Mutating a nanobody against the ATP synthase epsilon subunit

The starting design was a 120-residue nanobody that laid its CDR3 loop along a strand of its target, the F-type H+-transporting ATPase subunit epsilon from Eubacteriales. All structures and binding effects described here were computed, and none was measured.

Target: MKTFPLIISSPDGDLFRGDAGMLILRGTEGDLAIMAGHVPFVTAVVRSNCVVITDTDERKEGVIESGLLTVDADKTTVLTSALTWNK

Starting nanobody: QVQLQESGGGLVQPGGSLRLSCAASGSTEGIEIMGWYRQDPGKGRELVALIDSDGSKDYAGSVKGRFTISRDNAKNTVYLEMSSLKPEDTAVYYCNAQRYLIEYILKMFWGQGTQVTVSS

This is the structural model for those sequences.
């Protein structure tokens, strides 16, 4: 699976840092799947389920309260007020 | 923009068969991936099967060999043939469609879901 660097951060520190194959979250246009391949993109993130498929095909799922998704040439970054991972 | 309408769910005995259908309408140009997810109460949506515009298919391991996905591109319709159904297959099945928003970023669309119940 092709992967991309993903960082999800809050004011209290990093909530995820590593390589991911896919990021699913809700932007202002609706639910989005972010895949590897760095094309410039920015969107606000609304309260939604957030899913990360890791580089080991592990599914991490949680609730993100708000944020800003930024994709650039090097990495994908989500800045959020809060993300609570499901158990 | 994209509306998805599922049909074909219902109650069936273990070992039985069902066929789910989902038709896409509205702004359907550019739909690349269609498929099915399912969800038990209190859990996240689990992938069941996906099919791309070229006919390439991907199945969850738990359904491989029992479920068959197919697609009619002219009708923007995806089908799921379910056979050898087990109680573990009981869930709400959601149709999913994905269209490129831009390169490497897909916008996802969901149906309202159709209940499948496998019980004696």

Residues are numbered sequentially along each chain, not by an antibody scheme. The binder's Y104, L106 and M108 formed backbone-to-backbone hydrogen bonds with target M35, A33 and D31, respectively. Binder L101, I102 and I105 gathered around target F41, while K107 bonded to the backbone of target E29. From the framework, W110 and the R45 backbone hydrogen-bonded to target D31 and R59.

The first step combined Y104N and K107L, and predicted affinity improved greatly over the start. N104 gave up tyrosine's contact with target V39 but added a hydrogen bond to the target's M35 backbone. L107 exchanged lysine's hydrogen bond for packing against target E29 and G30, and binder L101 now reached E29 too. Either mutation could have been responsible, and both entered the template, the best design so far and the basis for the next step.

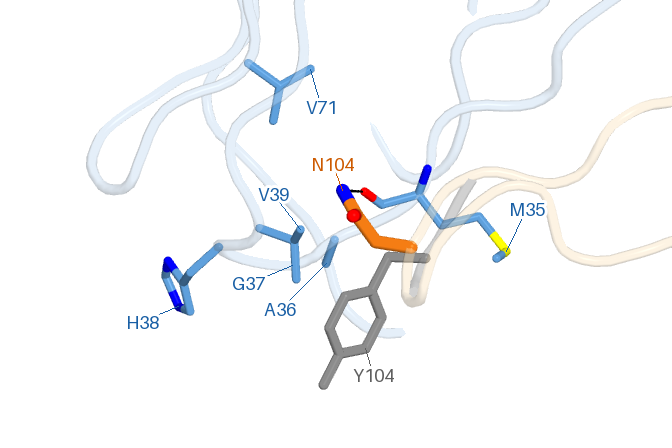
Y104N, with the old side chain in gray, the new one in orange, and target M35 through V39 and V71 in blue. In every panel, a dashed line is a polar contact in that particular model; the description keeps to bonds found in a majority of the models.

Carrying L107Q, the binder was impaired in predicted binding relative to the template. Glutamine only grazed target E29, D31 and L32, and binder L101 lost its contact with E29. A nonpolar side chain seemed to suit this spot better, despite the nearby acids, and leucine stayed.

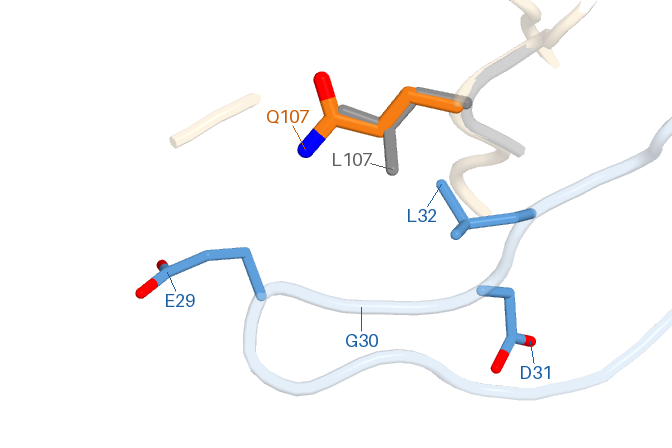
L107Q beside target E29, G30, D31 and L32.

For this binder, I102L with L106P was predicted to hinder binding severely. In the template, I102 touched target V39 and F41, and L106 paired with the backbone of target A33, but the variant could not be placed reliably. Proline lacks the amide hydrogen used in strand pairing, a plausible cause, although the two mutations were not separated.

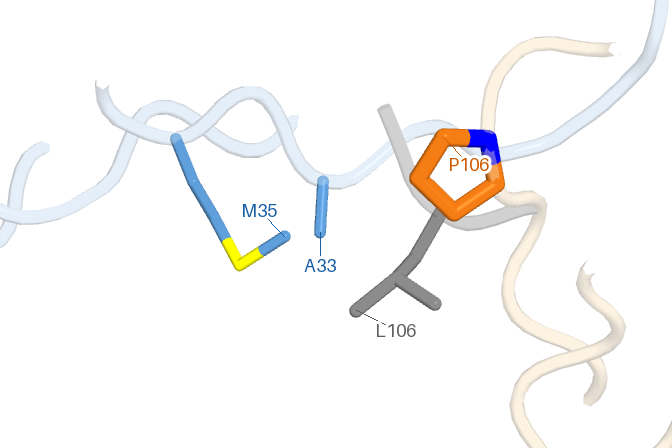
L106P, overlaid on the template's pose, near target A33 and M35.

I102Y with L106F appeared, in the computation, to impair binding greatly. Aromatic rings replaced aliphatic side chains that had rested against target V39, F41 and M35, and no dependable binding arrangement emerged. The rings may have been too bulky, and the pair was discarded.

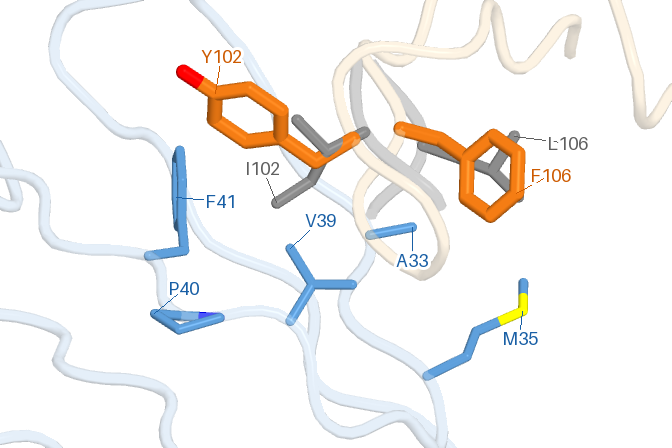
I102Y and L106F with target A33, M35, V39, P40 and F41.

With I105M, modelled binding deteriorated versus the template. Methionine met the same hydrophobic target residues as isoleucine, namely L32, I34 and F41, so the contacts did not explain the loss. Perhaps the stiffer, branched isoleucine cost less to hold in place.

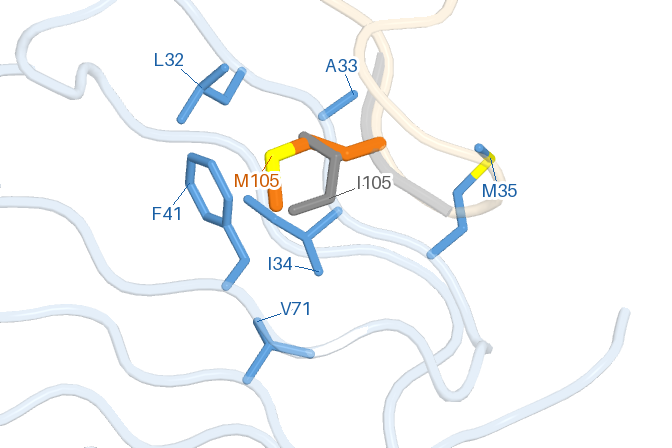
I105M among target L32 through M35, F41 and V71.

L107H was flagged for a predicted affinity loss. Leucine had nestled against target E29 and G30, whereas histidine merely brushed them and D31. As with glutamine, a more polar side chain apparently gave up packing for little return.

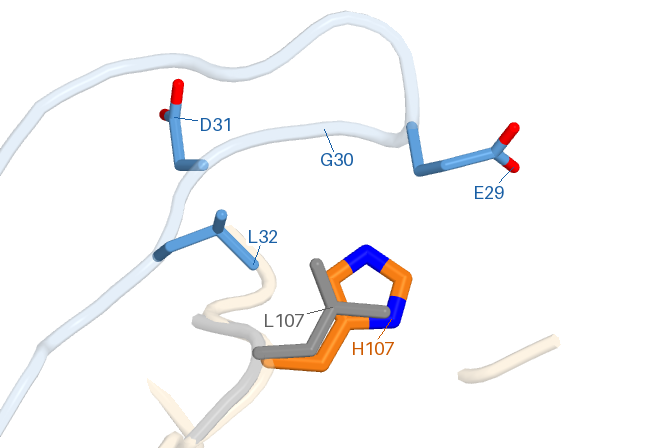
L107H next to target E29 through L32.

After K57T and I102Q together, computed affinity rose above the template's. Binder position 57, in CDR2, had no lasting target contact before or after. Q102 preserved isoleucine's packing against target V39 and F41 and added a hydrogen bond to the V39 backbone. That bond offered the likelier explanation, though an indirect effect of T57 could not be excluded. Both mutations joined the template.

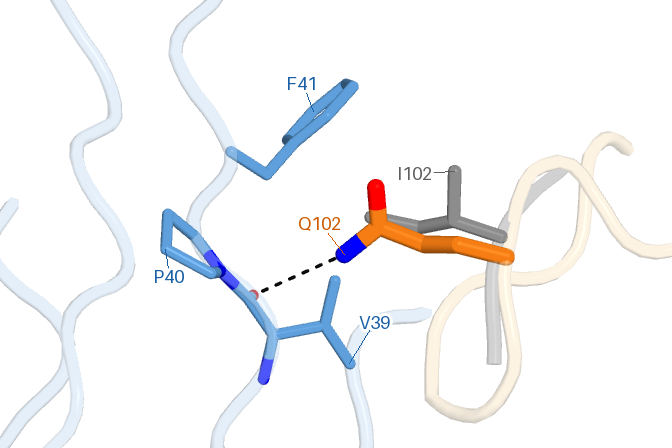
I102Q with target V39, P40 and F41.

Carrying E103F, the binder was expected to bind less well than the new template. Glutamate had only skimmed target M35 and V39. Phenylalanine settled against target G37, but the neighbouring binder residue N104 lost its extra bond to the M35 backbone. The added contact may have been worth less than the bond, and E103 remained.

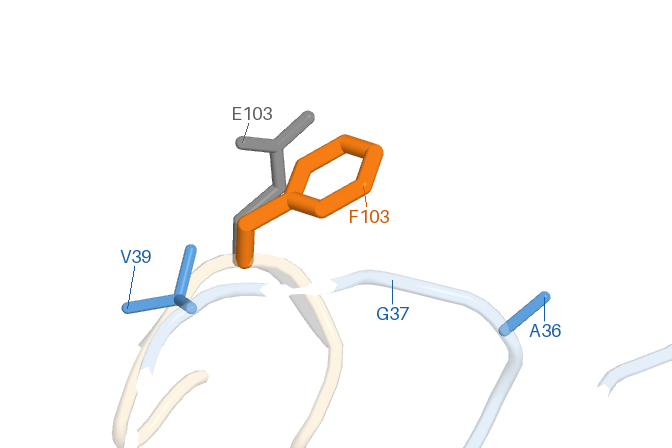
E103F near target A36, G37 and V39.

The reversion L107K hindered predicted binding. Lysine recovered its hydrogen bond to the backbone of target E29, at the expense of leucine's packing. Binder L101 also lost touch with E29, and N104 lost its extra bond to target M35. This step isolated one of the first two mutations and suggested that leucine helped seat other parts of the loop.

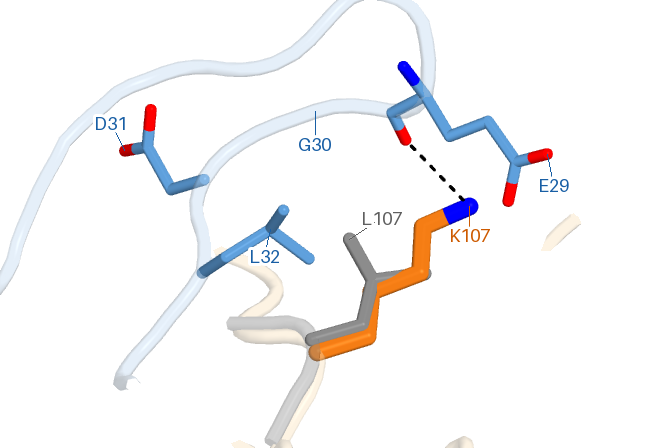
L107K alongside target E29 through L32.

L106F alone appeared to impair modelled binding severely. Leucine had lain against target M35 while its backbone paired with target A33, but with phenylalanine the binder found no trustworthy placement. This mutation could therefore have sufficed for the earlier loss alongside I102Y. Since phenylalanine can make the same backbone bonds, side-chain size or shape probably mattered.

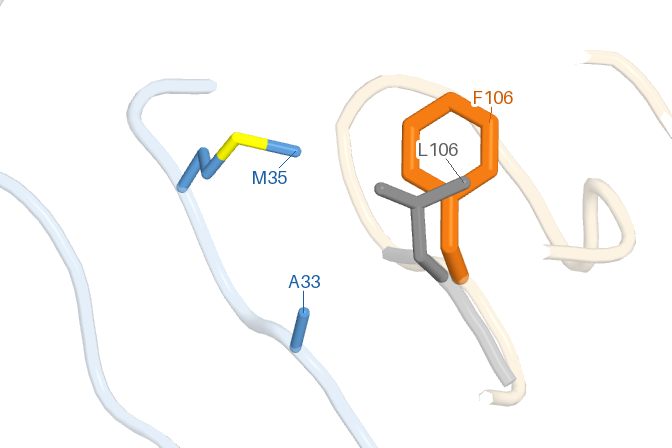
L106F with target A33 and M35.

With Q102A and L107Q, computed binding deteriorated sharply. A102 still touched target V39 but lost the hydrogen bond and the contact with target F41. Q107 bonded to the target's E29 backbone and leaned on its L32, while binder L101 and I105 lost their respective contacts with those residues. The drop exceeded that for L107Q on the earlier template, hinting that shortening residue 102 added to the cost.

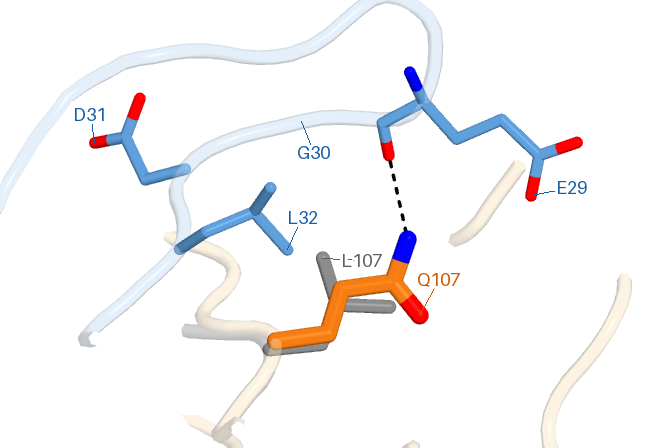
L107Q and target residues E29 through L32.

N104D with L106D was flagged for a large predicted affinity loss. The template's N104 and L106 had bonded to target M35 and A33, whereas the variant's position on the target was left uncertain. Aspartate cannot donate a side-chain hydrogen bond as asparagine can, nor supply leucine's nonpolar surface. Either deficit, or the added negative charge, might have been responsible.

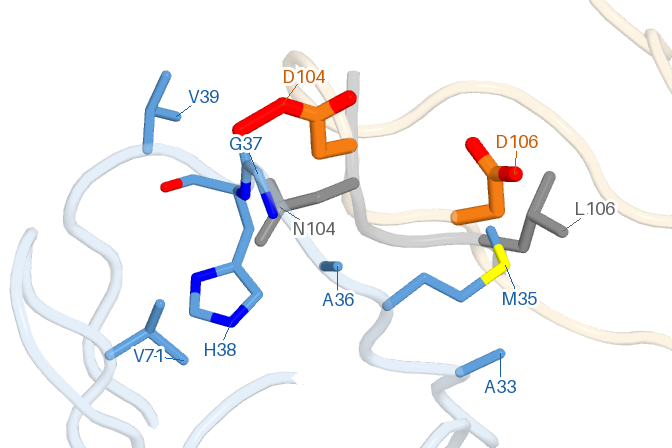
N104D and L106D with target A33, M35 through V39, and V71.

With L107Y, predicted affinity fell far below the template's. Tyrosine hydrogen-bonded to target E29 and lay against E29 and L32, but leucine's contact with target G30 disappeared. Binder L101 and I105 again lost target E29 and L32. The large ring seemed to make its contacts at its neighbours' expense, and leucine was kept.

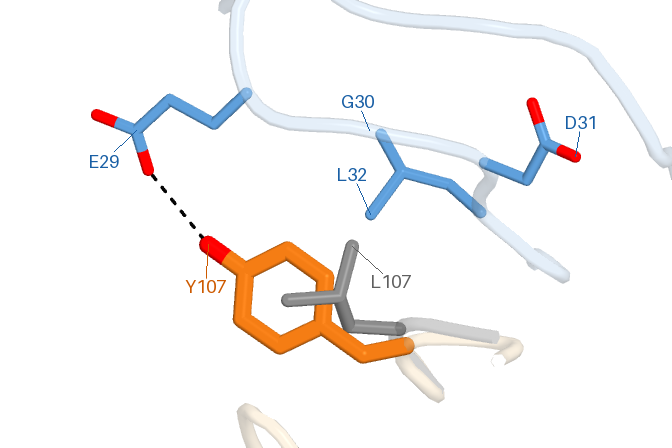
L107Y beside target E29 through L32.

Carrying M108R, the binder was improved in predicted binding. In the template, methionine had engaged only target D31. Arginine kept that backbone pairing and packing, formed a salt bridge with D31, and reached target I24 and A33. Its long aliphatic stem and charged tip probably suited a site with an acid beside nonpolar residues. R108 became part of the template.

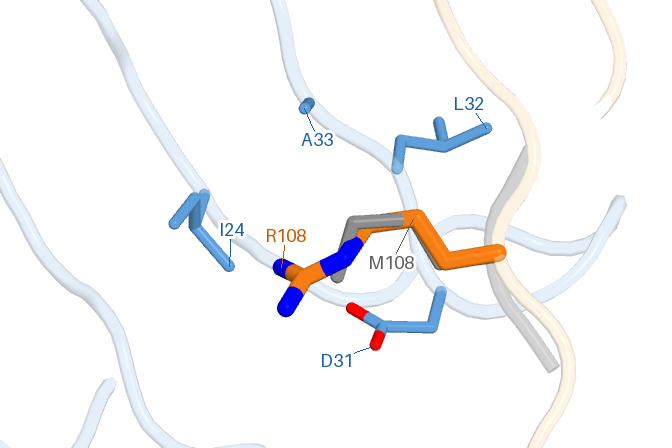
M108R with target I24, D31, L32 and A33.

The double reversion N104Y and R108M was computed to hinder binding. Tyrosine regained target V39 but gave up the extra bond to target M35, while methionine lost the salt bridge and target I24. Binder Q102 also lost its bond to V39, and I105 its contact with target L32. The result fitted a role for these polar bonds, without showing each mutation's share.

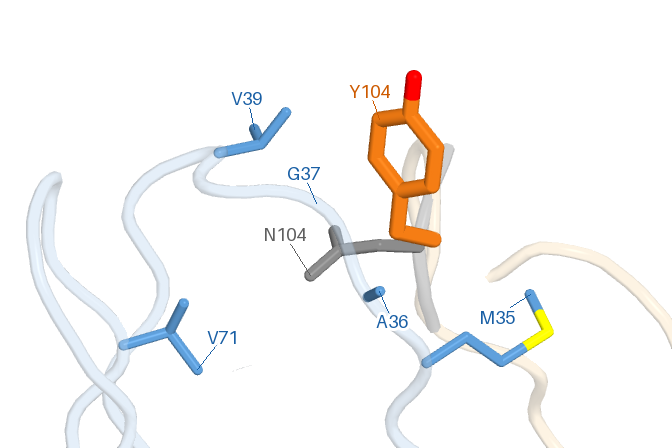
N104Y near target M35, A36, G37, V39 and V71.

E32D, in the binder's CDR1, appeared to have essentially no effect on predicted binding. Neither acid held a steady contact with the target. Elsewhere, binder L107 gained target L32, while E103 lost target V39 and I105 lost target L32 and I34. These shifts did not explain the neutral outcome, and the template stood.

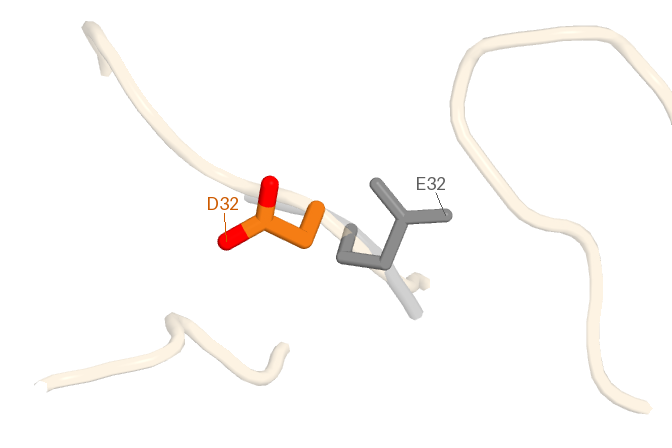
E32D on the binder, with no target residue close enough to be drawn.

The best design overall carried K57T, I102Q, Y104N, K107L and M108R. It was predicted to bind far better than the start, with moderate confidence in the modelled interface.

Final nanobody: QVQLQESGGGLVQPGGSLRLSCAASGSTEGIEIMGWYRQDPGKGRELVALIDSDGSTDYAGSVKGRFTISRDNAKNTVYLEMSSLKPEDTAVYYCNAQRYLQENILLRFWGQGTQVTVSS

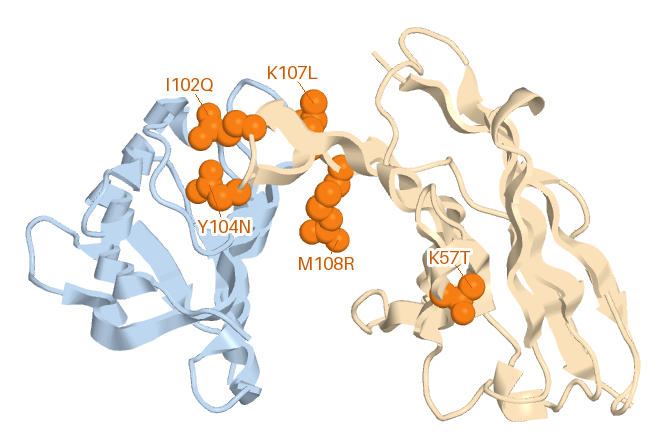
The final complex, with the target in pale blue, the binder in pale orange, and side chains that differ from the start as orange spheres.

The predictions favored a binder whose CDR3 paired with the backbone of target M35, A33 and D31 through positions 104, 106 and 108, supported by framework W110. Around that pairing they preferred aliphatic side chains: L101 against target E29 and F41, I105 against target L32, I34 and F41, L106 against target M35, and L107 against target E29 and G30. Polar groups fitted where they had a specific partner, most clearly arginine at 108 facing target D31. Glutamine at 102 and asparagine at 104 also bonded to the target's backbone, though neither was tested alone.

The predictions argued against phenylalanine at binder positions 103 and 106, methionine at 105, and polar, charged or aromatic residues at 107. Proline or aspartate at 106, aspartate at 104 and alanine at 102 were also suspect, on the evidence of paired mutations only. A new contact tended not to help when neighbouring residues lost theirs.